User: The target is the RNA 2',3'-cyclic phosphodiesterase of Amycolatopsis, and the binder is a 75-residue minibinder.

Target: MLLFSAIVPPAQLAESLELRLGALRPQAPDARWTPPDRWHITLGFYGEAEETETRVDWLRKALAGQPAPVLRLEGAGTFSRVLYLGVYSESLIALATAAGAGAERPYLPHLAVARTTGDVPAELAQGLSRYVSEPWTAIEVVLMRSDPTPTGRRYSVVERFPLEVRPAGQASG

Starting binder: NLLAYLEAQAQAAAEQIKKIVEEAPELTDDQIDQKFFEVIRKVGDYNILMKKVEELLPNPENEKYVDWANDIVYP

Folding the sequences together gives this model.
Amino acid sequence: MLLFSAIVPPAQLAESLELRLGALRPQAPDARWTPPDRWHITLGFYGEAEETETRVDWLRKALAGQPAPVLRLEGAGTFSRVLYLGVYSESLIALATAAGAGAERPYLPHLAVARTTGDVPAELAQGLSRYVSEPWTAIEVVLMRSDPTPTGRRYSVVERFPLEVRPAGQASG
Amino acid sequence: NLLAYLEAQAQAAAEQIKKIVEEAPELTDDQIDQKFFEVIRKVGDYNILMKKVEELLPNPENEKYVDWANDIVYP
């Protein structure tokens, strides 16, 4: 099993995204579409070298006092055999860095929506190139457990970490 | 040059992934998971890595391991 931290999109956004992706599915009958309950934006990726509670304690300290970022999904791209949506945010990188992202490799925020055997057909990414979601405030980070199965990975939430939500109209406190 | 460094790093990591796949019948799923993670976490360019893994493991019988590595690369 492996551990990672993530932001999960809100249910209303997930519903609208599912409608958008449904229009594309006929163009890629062989693609493996990520089910909506698996959609996430990875922050830090950790091994199983330490006990889960050690990682929970570390994340609790690392995320303490971090402001809730405003995010939106925007555009699409591919990594090798992964189709993803881009993520726009002014402050997500700072949050991801606090959670350990970018320490050993560059961090590119993304939300994976499908995987293929071999390269992703360019038409799929082009079909999503103009997609823009409503923005949302990510009010928590989740620590996820990932277990291998014969057909992929099983994700489960281990712990939730609330972020600081700034009240509307408050300049400073 | 940065590209040449990333190519060499990815090639070495892909060769380690291939060795783990060759040993997989003797390993548990958790052992494969951990071994893949330790190799992959140190690589600076995942697209280069995945291209080389696909090149080194072209046999359809290995497709599940290519997908496994890809899931760890892009969790």

What is the site like?

Expert: It is mostly strands and loops, with hydrophobic residues such as Leu2, Phe45, Phe79 and Val82 among several arginines. All structures and binding outcomes here are predicted rather than measured. Each round is compared with the parent, the best design so far.

User: What would you expect D33R/R41E/E54D/E63I to do to binding?

Expert: Probably weaken it greatly. Binder positions 33, 41 and 63 lose salt bridges to target Arg153, Glu104 and Arg81, respectively, while binder Asp54 still pairs with that last arginine. Poorer charge matching is plausible, though no single mutation can be blamed.

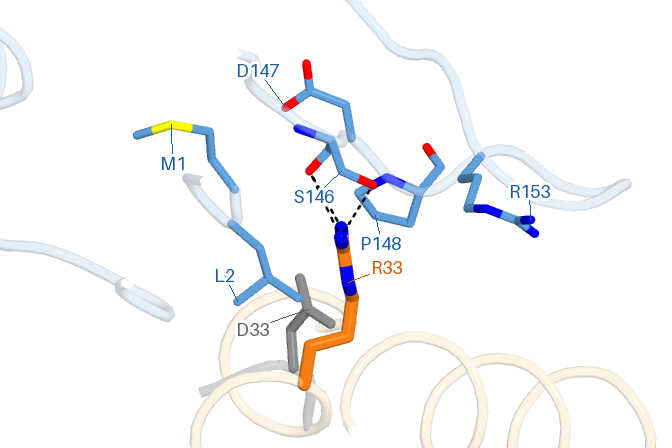
D33R near target Leu2, Ser146 and Arg153, with the old side chain gray, the new one orange and target residues blue. Only one of the repeated predictions is pictured each time, with dashes for its possible hydrogen bonds; a bond that most other predictions lack is treated as absent in the text.

User: Say whether D33E raises binding.

Expert: It doesn't; predicted binding falls. Binder Glu33 keeps the links to target Met1, Leu2 and Arg153 but leaves Pro148. The charge is unchanged, so the extra length probably fits less well.

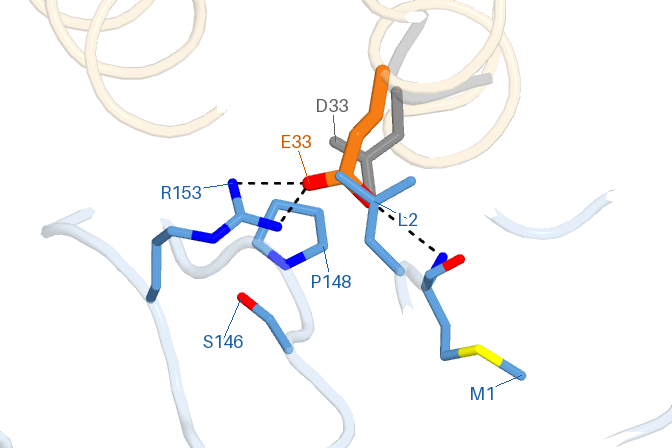
D33E beside target Met1, Pro148 and Arg153.

User: Is binding lower or higher after D71P?

Expert: Far lower, by prediction. Binder Pro71 still touches target Arg153 but loses the salt bridge to Arg115. Proline also lacks a backbone hydrogen-bond donor and may destabilize the binder's fourth helix.

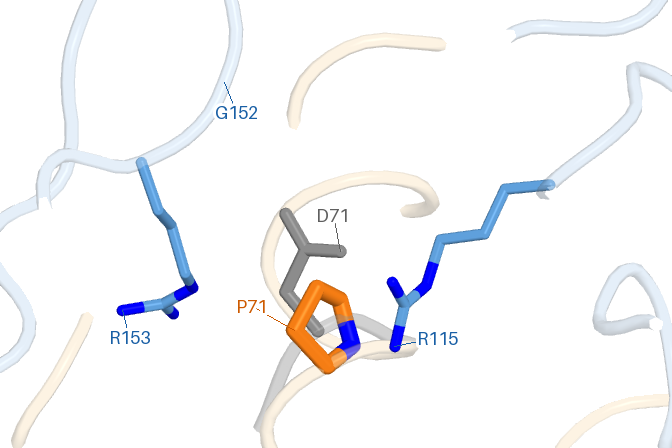
D71P with target Arg115 and Arg153.

User: Which direction does binding move with Y74Q?

Expert: Downward, in the model. In the binder's terminal loop, Tyr74 lies against target Phe79 and Val82. Glutamine keeps Phe79 and hydrogen-bonds to target His110, but loses Val82 and a backbone hydrogen bond to Arg115. This hydrophobic patch seems to prefer a ring.

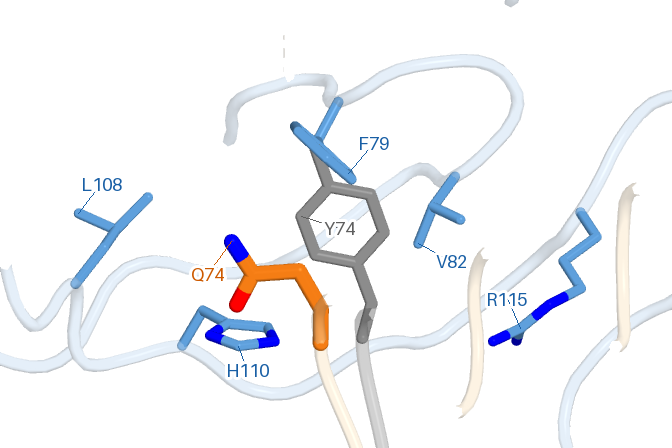
Y74Q among target Phe79, Val82 and His110.

User: Explain what D30P/D33N/F37Y/E54L does to binding.

Expert: It is predicted to impair binding severely. In the parent, Asp30 and Asp33 hydrogen-bond to target Met1, binder Phe37 rests on target Leu2 and Phe45, and binder Glu54 pairs with target Arg81. The variant cannot be placed reliably, so its contacts offer no explanation.

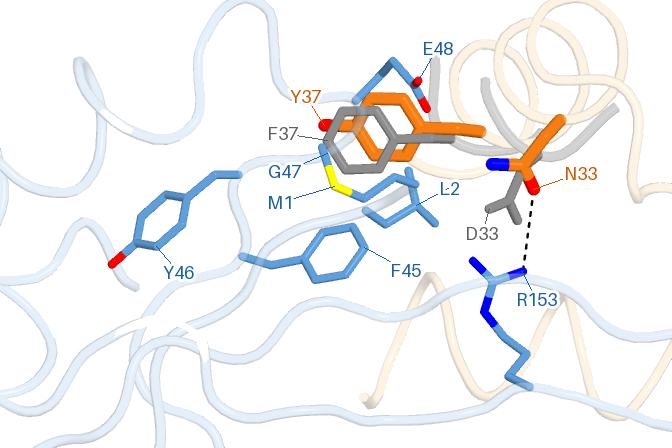
F37Y and D33N near target Leu2, Phe45 and Arg153.

User: True or false: the Y74F variant binds less tightly than the parent.

Expert: False; it is predicted to bind more tightly, and becomes the parent. Binder Phe74 keeps target Phe79 and Val82 and, in this model, also reaches Tyr84, Leu108 and His110. Dropping the hydroxyl probably lets the ring settle better among nonpolar neighbors.

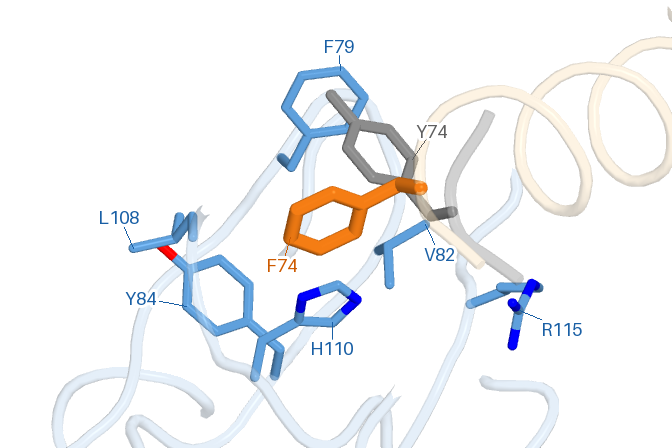
Y74F among target Phe79, Val82, Tyr84, Leu108 and His110.

User: What effect would you expect from Y46G/V66E/D67R/D71E?

Expert: Probably stronger binding, so all four carry forward. Binder Glu66 gains a salt bridge to target Arg81, and binder Glu71 pairs with target Arg38 while lying along Arg115 and Arg153. Against that, binder Gly46 gives up tyrosine's hydrogen bond to target Arg105, and binder Arg67 puts a like charge beside target Arg32, replacing a salt bridge. This round cannot separate their effects.

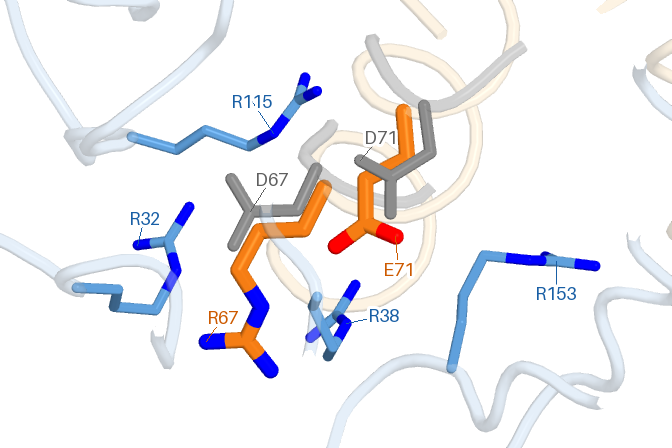
D71E and D67R with target Arg32, Arg38, Arg115 and Arg153.

User: Does R41N raise binding?

Expert: It doesn't; predicted binding is about flat, and the parent stays. On the binder's second helix, Asn41 touches target Glu104 without arginine's salt bridge, suggesting that the pairing adds little.

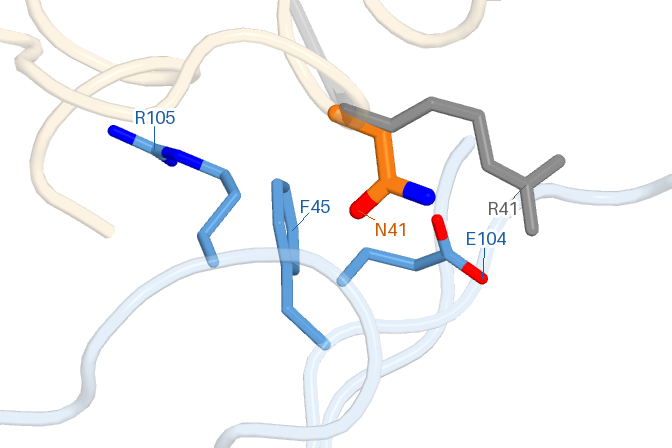
R41N beside target Glu104 and Arg105.

User: And after R41V, is binding lower or higher?

Expert: Neither; it is computed to be essentially the same, so the parent stays. Binder Val41 only grazes target Glu104, further evidence of a tolerant position.

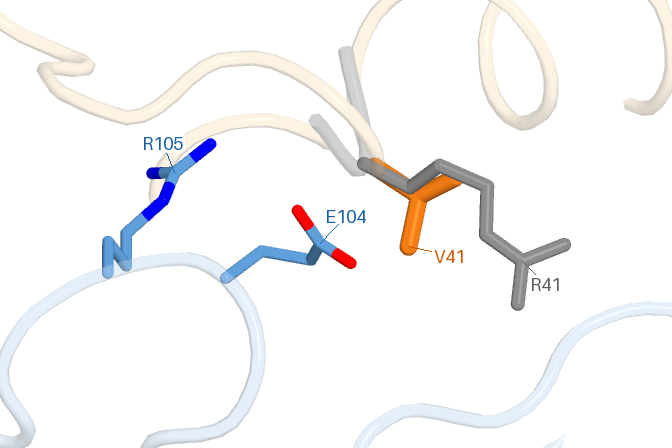
R41V beside target Glu104 and Arg105.

User: Which way does binding go with V43D/E54Y/N70W/F74E?

Expert: Sharply downward, by prediction. The parent's Asn70 hydrogen-bonds to target Ser80 and Arg115, and its Phe74 covers target Phe79 and Val82. Bulk at the first position and charge at the second could both hurt, but with no trustworthy placement of the variant, that is conjecture.

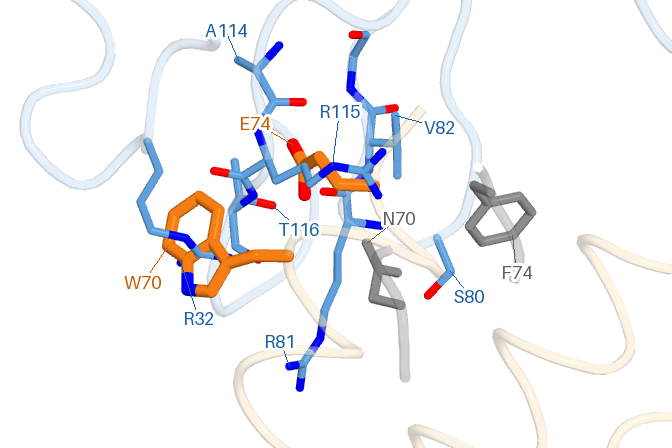
N70W and F74E, laid onto the parent's pose, near target Ser80, Val82 and Arg115.

User: What does R41N/K42L/N47Q/R67E do to binding?

Expert: It impairs modelled binding. Binder Glu67 makes a salt bridge with target Arg32, yet binder Gln47 and Asn70 lack the parent's hydrogen bonds to the backbone of target Ser80. Those losses may matter. R41N alone is about neutral, but the other mutations remain entangled.

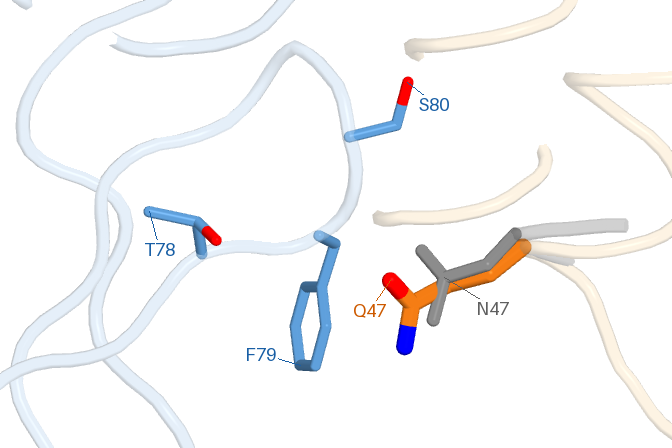
N47Q with target Phe79 and Ser80.

User: True or false: E66V loosens binding relative to the parent.

Expert: False; predicted binding tightens, and this becomes the parent. Restoring the binder's Val66 swaps a salt bridge with target Arg81 for packing against it. Binder Glu54 and Glu63 already pair with that arginine, so a nonpolar contact may be worth more than another acid.

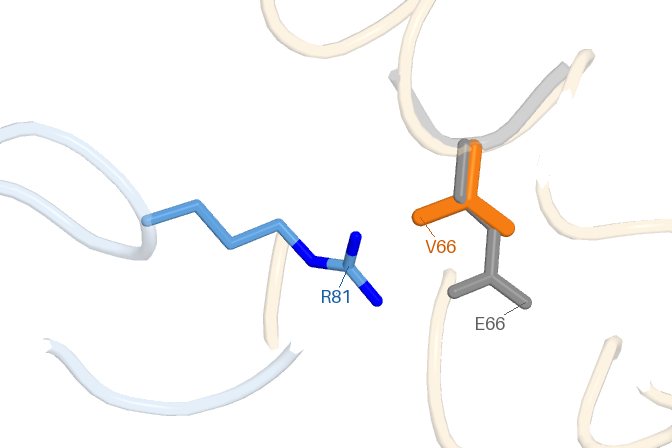
E66V beside target Arg81.

User: Say whether E71D improves binding.

Expert: It doesn't; it lowers computed binding. Binder Asp71 forms a salt bridge with target Arg115, whereas the parent's Glu71 packs against that residue, and both touch target Arg153. Glutamate's extra reach appears to count for more than the charge pair.

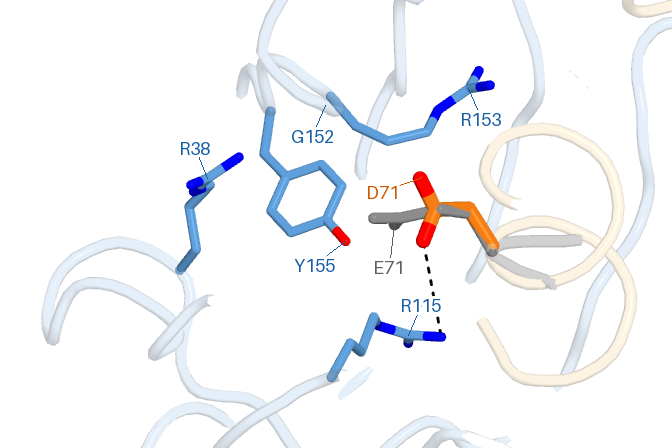
E71D near target Arg38, Arg115 and Arg153.

User: Does E63Y leave binding lower or higher?

Expert: Lower, in the prediction. Binder Glu63 pairs with target Arg81 and hydrogen-bonds to Thr117, while tyrosine merely leans on Thr117. Binder Val66 also loses its contact with target Arg81. An acid seems better suited to this polar spot.

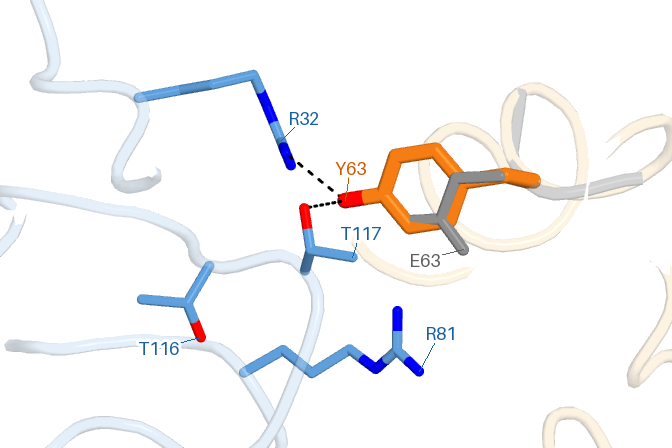
E63Y with target Arg81 and Thr117.

User: Where does binding move with G44P/R67D/W68R/V73A?

Expert: Downward, as modelled. Binder Asp67 gains salt bridges to target Arg32 and Arg81, but binder Arg68 loses tryptophan's packing on target Pro148 and brings positive charge near Arg153. That may outweigh the gains, though G44P and V73A could contribute.

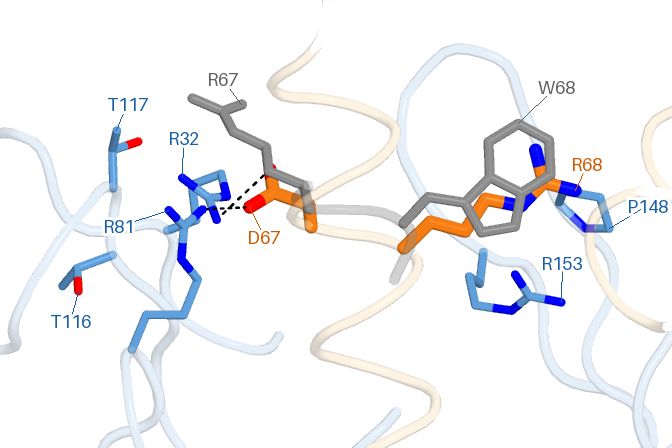
R67D and W68R near target Arg32, Arg81, Pro148 and Arg153.

User: Explain how D29F/D33T/Q34A/N70R affects binding.

Expert: It is expected to impair binding greatly. The parent's Asp33 and Gln34 hold the backbone of target Met1, and its Asn70 links target Ser80 and Arg115. An arginine there might be repelled by the target's own, but the variant's position is too uncertain to establish a cause.

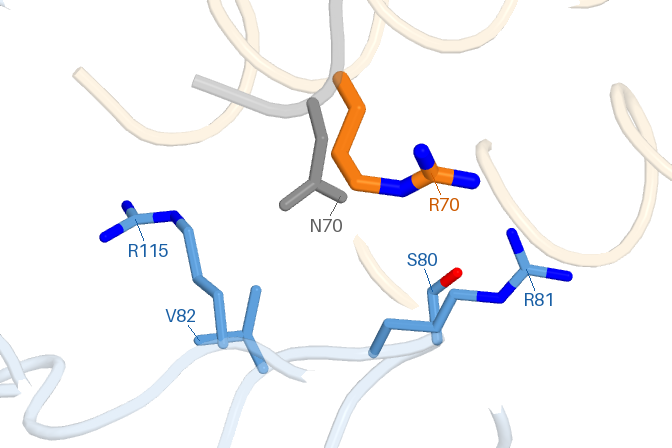
N70R among target Ser80, Arg81 and Arg115.

User: Which design comes out best overall?

Expert: The parent left by E66V, which differs from the start by Y46G/D67R/D71E/Y74F. It is predicted to bind far better than the start, with a confidently modelled interface.

Its sequence: NLLAYLEAQAQAAAEQIKKIVEEAPELTDDQIDQKFFEVIRKVGDGNILMKKVEELLPNPENEKYVRWANEIVFP

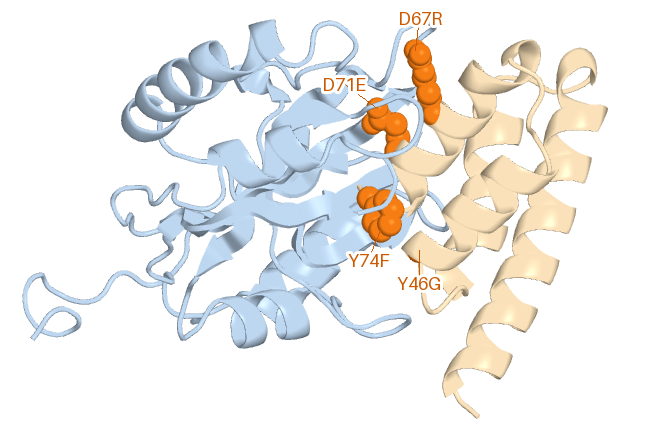
The whole final complex, with the target pale blue, the binder pale orange and side chains that differ from the start as orange spheres.

User: What does this target want from a binder?

Expert: The predictions favor hydrophobic contacts surrounded by polar side chains of suitable length. On the binder, single mutations support Phe74 against target Phe79 and Val82, valine at 66 and glutamate at 63 against target Arg81, a short aspartate at 33 near target Met1 and Arg153, and a longer glutamate at 71 along target Arg115 and Arg153. Binder position 41 accepts arginine, asparagine or valine.

Binder Phe37 and Ile72 cover target Leu2 and Phe45, binder Trp68 meets target Pro148, and binder Asn47 and Asn70 hydrogen-bond to target Ser80. These look worth keeping, although none is tested alone, and neither is the binder's Gly46 or Arg67.

The predictions disfavor proline at binder position 71, glutamine at 74 and tyrosine at 63. They also argue against chasing every salt bridge: even on this arginine-rich surface, packing comes out ahead at binder positions 66 and 71.